# Antibody contacts on the Streptococcus arginine repressor

The antibody Fv covers a largely nonpolar surface of the Streptococcus arginine repressor: the end of a helix, a loop rich in proline and phenylalanine, a short C-terminal strand and the nearby N-terminus. Every structure and shift in binding described here is a computational prediction, not an experimental observation.

Target, possibly a single domain: MEDALIMLKPVQNQVILKTLPGLTQSFGSILDSMQLVEITATVCGDDTCLIICKDNETAVKCFEHLCYYTPPFFFCNE

Starting Fv: VH: QVQLVQSGAEVKKPGESVKVSCKASGYTGTGYKMHWVRQAPGQGLEWMGWIIIENGLTQYNEKFKGRVTITADKSTSTAYMELSSLRSEDTAVYYCARYTLTNSYWGQGTTVTVSS VL: DIQMTQSPSSLSASVGDRVTITCKASQNILIFLAWYQQKPGKAPKLLISSATNLQSGVPSRFSGSGSGTDFTLTISSLQPEDFATYFCQQLDRMPVTFGQGTKVEIK

A model of the two together, with the target as the first chain:
């Protein structure tokens, strides 16, 4: 499923960002510049970032906010 | 395979509204942004906004934000674009489109003609 | 917003000619650029994704090149069915934006 390789998904108090290898650092910098109050911390690997929020409701808000900024081909899966 | 099928052509008068539908079939994932793009005769393409059919989240081009409403019916995998307070410059072909990393899918287009 | 500027706006060419169309982005969009062909009364047809990836069923005379801000669509030997309007689209970020188009006409 080609479309599932690049996505945002809220999971409990987290938002999972999956992207192309090597692009997570660029997204991490964008996240920092946005200074979203919803984000407590981020943990980024090569193709995946875990965006940690204080609770599940905050993670959903963060997910929705991020959907506006991701490229048009990203999946925004709830 | 993904197919996007739009409703038929519309003829409208200034001040009226139009609602165009876009039914997606062959859809195997969730969370897609379904985009609306229009093209006036002899003109370029102009992005209007998107909706995620599964949850109703939308974003609009600020140029149209006061006049365009994008909605969806999850049960039928159908997106709708409604443009209000029509003017002659809204005469265009309206497309729905879905983008992936490697591909794009476009509806056949819906011609909306606004004339007095 | 990212502006996409195509050059030329139109051109006249003969069958067999090499045609080059350029697209310049106002900001770095990496490789997230698509090329389309559009004939009157039809929806856009995707030719090239991700700057260089030729779509299935598109003749090999079409090719795309570039990254960052400068992109080129090339038709190596123009055929009668290639007379159409061509445009680029950036998909790096919202809002999605398009080049103004290049009309390729018979000479």
């Amino acid at each position: 499923m080609e479309d599932a390789l690049i996505m945002l998904k809220p999971v409990q108090n987290q938002v999972i960002l999956k992207t192309l290898p090597g692009l997570t650092q660029s997204f991490g910098s964008i996240l920092d510049s946005m200074q979203l109050v919803e984000i407590t911390a981020t943990v980024c690997g090569d193709d995946t970032c875990l965006i940690i929020c204080k609770d599940n409701e905050t993670a959903v808000k963060c997910f929705e906010h991020l959907c506006y900024y991701t490229p048009p081909f990203f999946f925004c899966n709830e | 395979q993904v197919q996007l099928v739009q409703s038929g052509a519309e003829v409208k008068k200034p001040g009226e509204s139009v609602k165009v539908s876009c039914k997606a079939s062959g859809y195997t994932g969730t969370g897609y942004k379904m985009h609306w793009v229009r093209q006036a005769p002899g003109q370029g393409l102009e992005w209007m906004g998107w909706i995620i059919i599964e949850n109703g989240l939308t974003q609009y081009n600020e140029k149209f934000k006061g006049r365009v409403t994008i909605t969806a019916d999850k049960s039928t995998s159908t997106a709708y674009m409604e443009l209000s307070s029509l003017r002659s410059e809204d005469t265009a072909v309206y497309y729905c489109a879905r983008y992936t990393l490697t591909n794009s899918y476009w509806g056949q287009g819906t011609t909306v003609t606004v004339s007095s | 917003d990212i502006q996409m500027t195509q050059s030329p706006s139109s051109l006249s060419a003969s069958v067999g000619d090499r045609v080059t169309i350029t697209c310049k982005a106002s900001q770095n969009i990496l490789i997230f650029l698509a090329w389309y062909q559009q004939k009157p009364g039809k929806a856009p047809k995707l030719l090239i994704s991700s700057a260089t990836n030729l779509q299935s069923g598109v003749p090999s005379r079409f090719s795309g090149s570039g990254s960052g801000t400068d992109f080129t669509l090339t038709i190596s030997s123009l055929q009668p069915e290639d007379f159409a309007t061509y445009f680029c689209q950036q998909l790096d970020r919202m809002p999605v934006t398009f080049g103004q188009g290049t009309k390729v006409e018979i000479k």

Binder residues are marked HC (heavy chain) or LC (light chain) and numbered sequentially along each chain; unmarked residues belong to the target. Each mutant is compared with the parent sequence, the best design so far.

## The heavy-chain loops

In HC Y32W + N55L, the original tyrosine lies against Phe75, and the asparagine only grazes Phe63 and Glu78. This mutant is superior by the score and becomes the parent sequence. HC Trp32 keeps the Phe75 contact, while HC Leu55 settles against Phe63 and Glu78. Added nonpolar surface probably helps, though the changes share the credit.

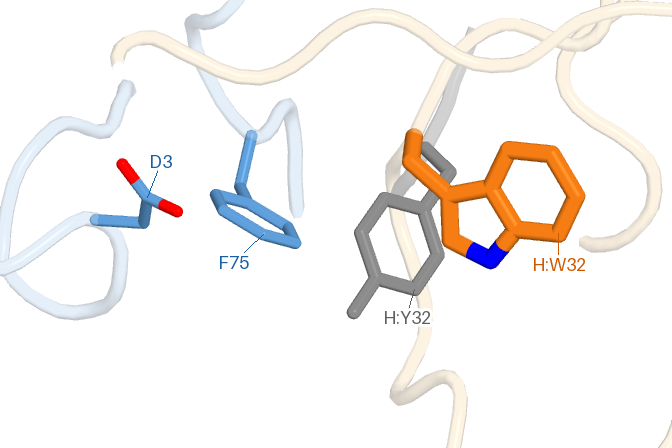
HC Y32W beside Asp3 and Phe75, with the old side chain gray, the new one orange and target residues blue. Throughout, dashed lines are the polar contacts of just the one model drawn; some don't hold up in repeat predictions, and the text doesn't count them.

HC T102W replaces a CDR-H3 threonine that touches Met1 and hydrogen-bonds to Asp3. The result is far inferior, and the model cannot place the antibody reliably. An indole may be too bulky beside the N-terminus.

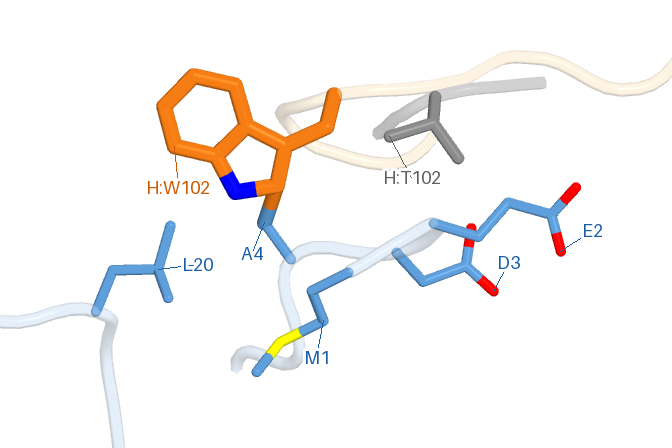
HC T102W with Met1, Glu2, Asp3, Ala4 and Leu20.

HC W50F + I52P + T100I alters residues that meet Tyr68, Cys76 and Asp3, respectively. By the score it is far inferior, with no dependable binding geometry. A smaller ring, a constrained backbone or the missing hydroxyl near Asp3 could each be responsible.

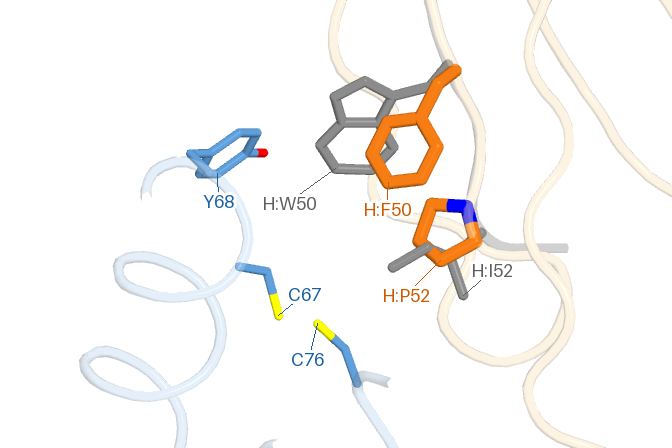
HC W50F + I52P laid onto the parent pose, near Cys67, Tyr68 and Cys76.

HC G31M + L55V + L57F changes a glycine whose backbone bonds to Cys76 and Asn77, a leucine against Phe63 and Glu78, and another against Cys67 and Tyr68. It proves far inferior, and its placement is uncertain. Methionine may crowd the backbone pairing, but neither leucine change can be excluded.

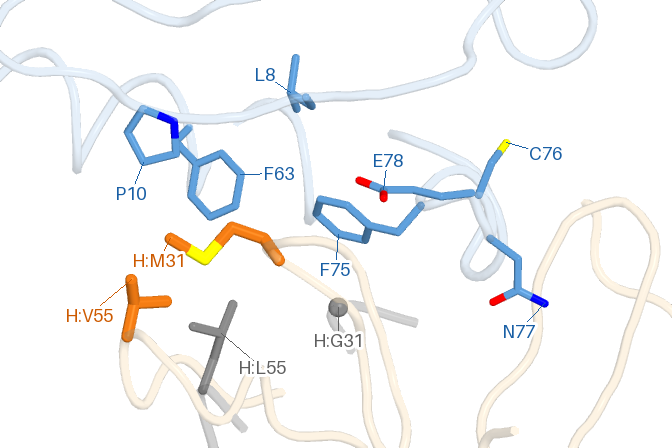
HC G31M + L55V near Phe63, Phe75, Cys76, Asn77 and Glu78.

## CDR-L3 and the heavy-chain loops around the proline turn

LC D92P replaces an aspartate that just brushes Pro71. The score puts it far below the parent sequence. Proline only skims Ile30 and Pro71, and although contacts appear elsewhere, HC Thr100 loses its hydrogen bond to Asp3. Proline may distort CDR-L3, but the local contacts do not explain so large a drop.

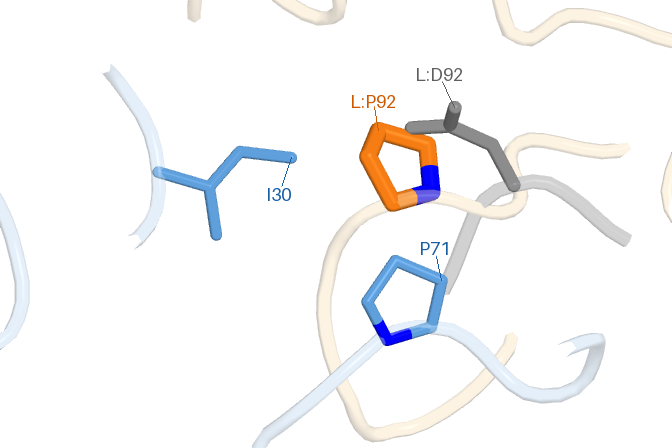
LC D92P beside Ile30 and Pro71.

HC L101R + LC L91F changes two leucines, the first nestled among Met1, Ile6, Leu20 and Phe73, the second against Pro72. The mutant is far inferior and yields no trustworthy complex. Burying a charge in that greasy patch is probably costly, and the added ring may also fit poorly.

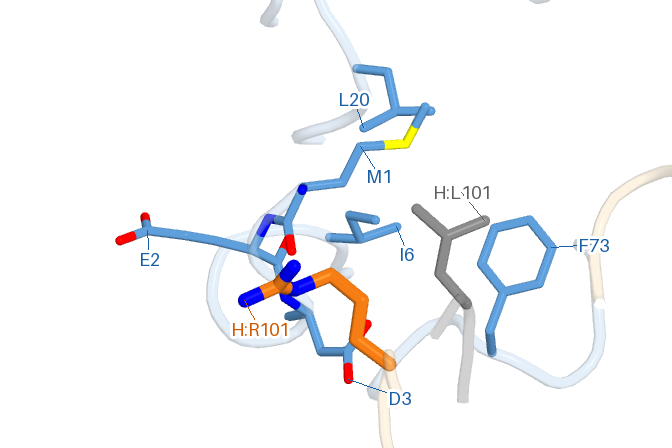
HC L101R laid onto the parent pose, near Met1, Ile6, Leu20 and Phe73.

HC G31F + K33R + Q59M involves the glycine paired with Cys76, a lysine bonded to the Cys67 backbone and a glutamine against Tyr68. This combination is far inferior by the score, with its docking unresolved. Enlarging the first two residues could disrupt closely spaced hydrogen bonds.

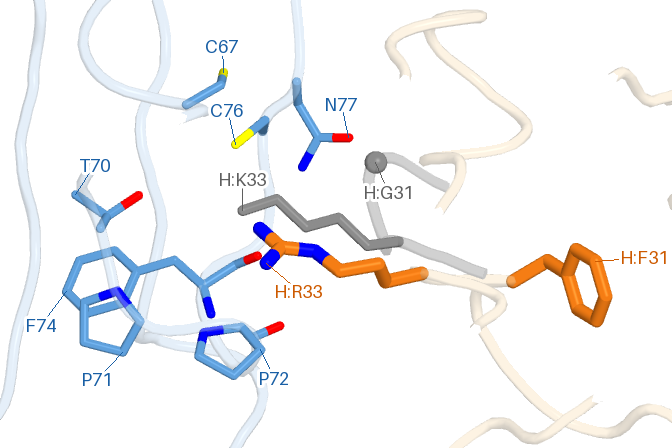
HC K33R + G31F laid onto the parent pose, near Cys67, Thr70, Cys76 and Asn77.

HC L57I + HC L101F + LC D92W replaces the leucine on Cys67 and Tyr68, the leucine in the Ile6 patch and the aspartate near Pro71. The score is essentially level, so the parent sequence stays. HC Phe101 retains Ile6, Leu20 and Phe73, and LC Trp92 reaches Ser26, Ile30 and Pro71, but HC Ile57 merely grazes Glu64. Gains and losses may cancel.

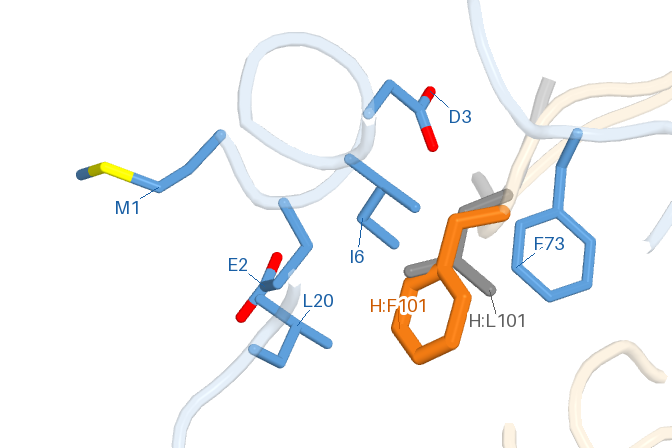
HC L101F among Met1, Asp3, Ile6, Leu20 and Phe73.

HC L101E + T102S changes that same Ile6-facing leucine and the threonine bonded to Asp3. Far inferior by the score, it has no reliable predicted arrangement. Glutamate seems the likelier cause, bringing negative charge into a nonpolar patch beside acidic Asp3.

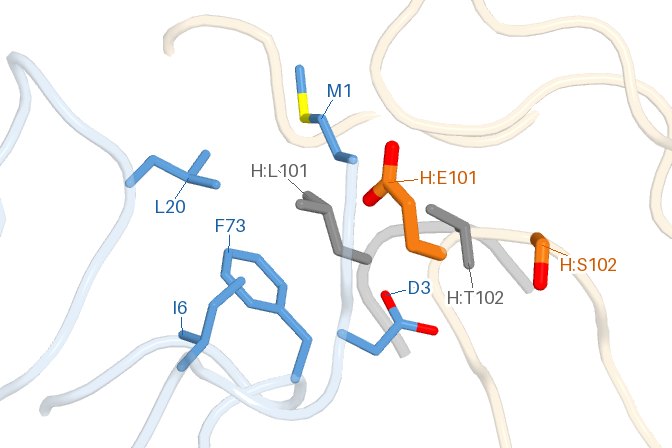
HC L101E + T102S laid onto the parent pose, near Met1, Asp3, Ile6, Leu20 and Phe73.

## Around Cys76

HC G31R + LC L30V + LC D92S replaces the glycine bonded to Cys76 and Asn77, along with residues lightly touching Leu23 and Pro71. The mutant is far inferior. The antibody shifts: LC Val30 and LC Phe32 gain contacts around Ser26, but HC Arg31 lacks the backbone bonds, and HC Leu55 and HC Leu57 lose their hold on the helix running from Phe63 to Tyr68. The light-chain gains apparently cannot compensate.

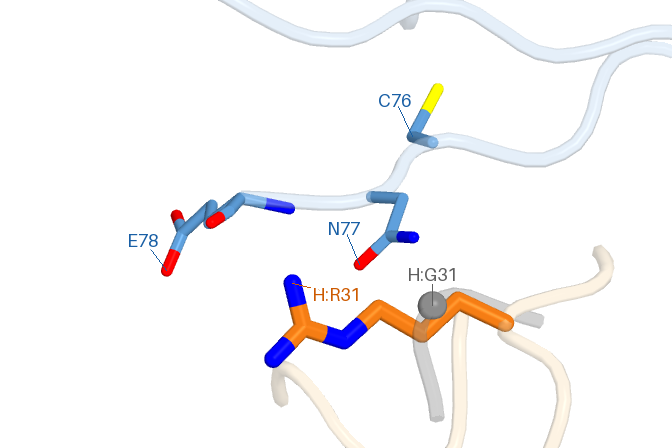
HC G31R beside Cys76, Asn77 and Glu78.

HC G31S changes that backbone-bonded glycine alone. It is inferior by the score, though less drastically. Serine keeps the Cys76 bond but loses the one to Asn77, and HC Leu57 leaves Tyr68. Even a small side chain seems to disturb the fit here.

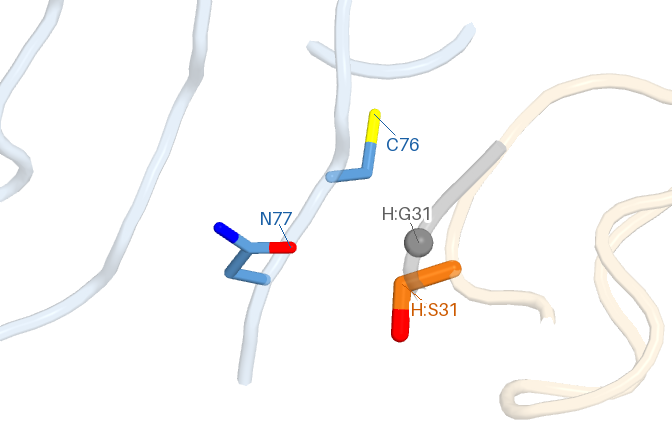
HC G31S beside Cys76 and Asn77.

## The target's N-terminus

HC T100S + HC T102N + LC D92M replaces two threonines bonded to Asp3 and the aspartate near Pro71. The score finds this mutant superior, and all three changes carry forward. LC Met92 rests against Ile30, while HC Ser100 makes only glancing contacts and HC Asn102 none that persist. The new hydrophobic contact may help, but the contacts alone do not explain a gain despite the lost Asp3 bonds.

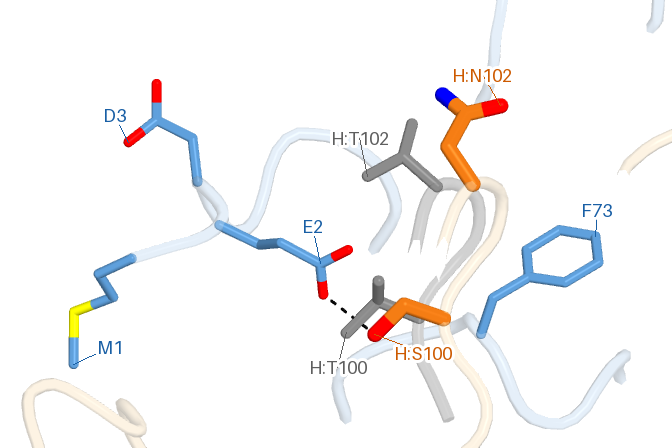
HC T102N + T100S near Met1, Glu2, Asp3 and Phe73.

HC N103K replaces an asparagine that scarcely reaches Glu2. It is superior by the score and joins the parent sequence. Lysine lies along Met1 and hydrogen-bonds to its backbone, while HC Arg98 gains a salt bridge with Asp3. A long, positive side chain plausibly suits this acidic terminus, outweighing lost contacts with Tyr68, Pro72 and Asn77.

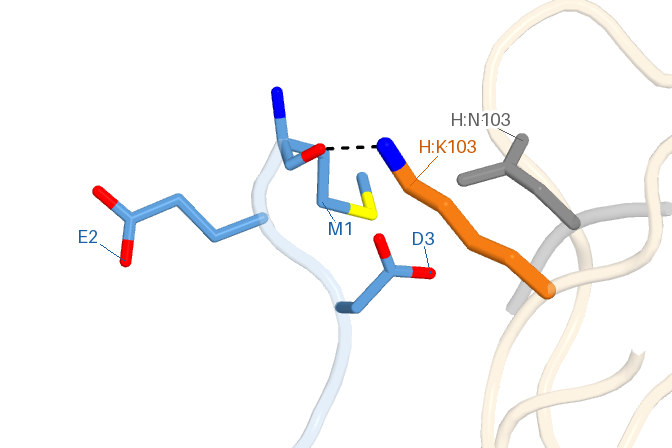
HC N103K beside Met1, Glu2 and Asp3.

## From Tyr68 to Asn77

HC G31Y + L57Y substitutes tyrosines for the glycine paired with Cys76 and the leucine against Tyr68. The outcome is far inferior, with no convincing placement. Crowding at HC position 31 would fit the other mutants there, though the second tyrosine may contribute.

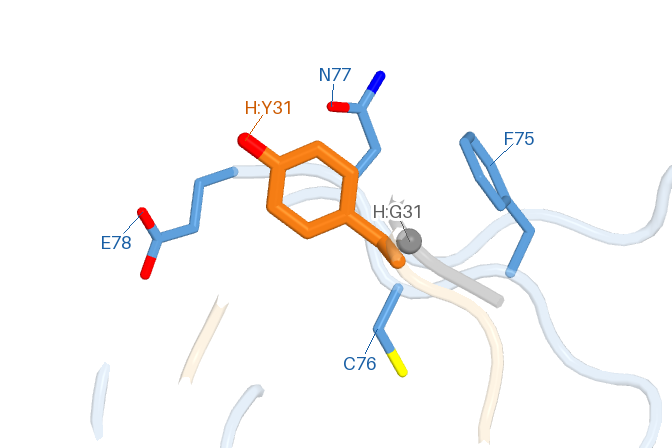
HC G31Y near Phe75, Cys76, Asn77 and Glu78.

HC E54R + HC T58K + LC M94F changes a glutamate without lasting contacts, a threonine whose backbone bonds to Tyr68 and a methionine against Pro72. The mutant is superior by the score and is kept. HC Arg54 hydrogen-bonds to Asn77, HC Lys58 preserves the backbone bond, and LC Phe94 spans Tyr68 and Pro72. Ring packing and added positive charge may both suit this acidic target, but neither is tested alone.

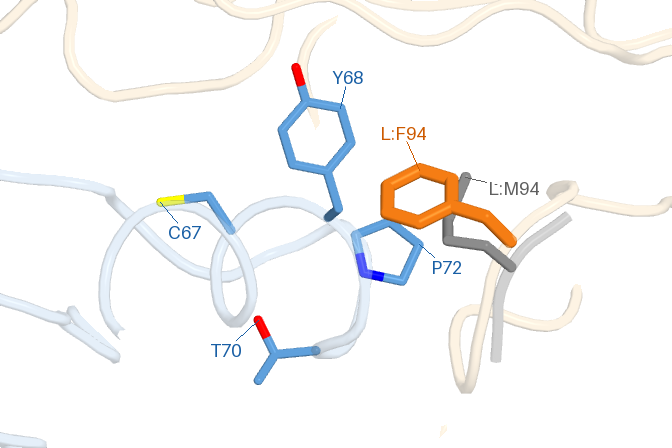
LC M94F with Cys67, Tyr68, Thr70 and Pro72.

## What the surface asks of a binder

The best design is far superior to the start by the score, and its interface is confidently modelled. It carries HC Y32W + E54R + N55L + T58K + T100S + T102N + N103K and LC D92M + M94F.

Best design: VH: QVQLVQSGAEVKKPGESVKVSCKASGYTGTGWKMHWVRQAPGQGLEWMGWIIIRLGLKQYNEKFKGRVTITADKSTSTAYMELSSLRSEDTAVYYCARYSLNKSYWGQGTTVTVSS VL: DIQMTQSPSSLSASVGDRVTITCKASQNILIFLAWYQQKPGKAPKLLISSATNLQSGVPSRFSGSGSGTDFTLTISSLQPEDFATYFCQQLMRFPVTFGQGTKVEIK

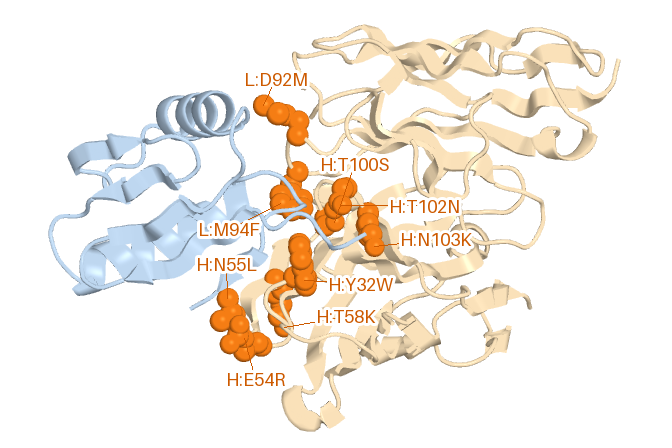
The complete complex, with the target pale blue, the binder pale orange and changed side chains as orange spheres.

The predictions favor a hydrophobic centre. HC Leu101 covers Ile6 and Phe73, HC Trp32 meets Phe75, HC Leu55 meets Phe63, and HC Trp50 and HC Leu57 hold Tyr68. LC Leu91, LC Phe94 and LC Val96 surround Pro72, with LC Met92 reaching Ile30.

At the edges, they favor hydrogen-bond donors and positive charge: HC Lys33 at the Cys67 backbone, HC Arg54 at Asn77, and HC Arg98 and HC Lys103 at the acidic N-terminus. Compact polar HC Ser100 and HC Asn102 also bond to that terminus in this model.

They favor keeping HC Gly31 paired with Cys76, since every mutant replacing it is inferior. They also argue against tryptophan at HC 102, proline at LC 92 and, on evidence from combined changes only, either charge at HC 101.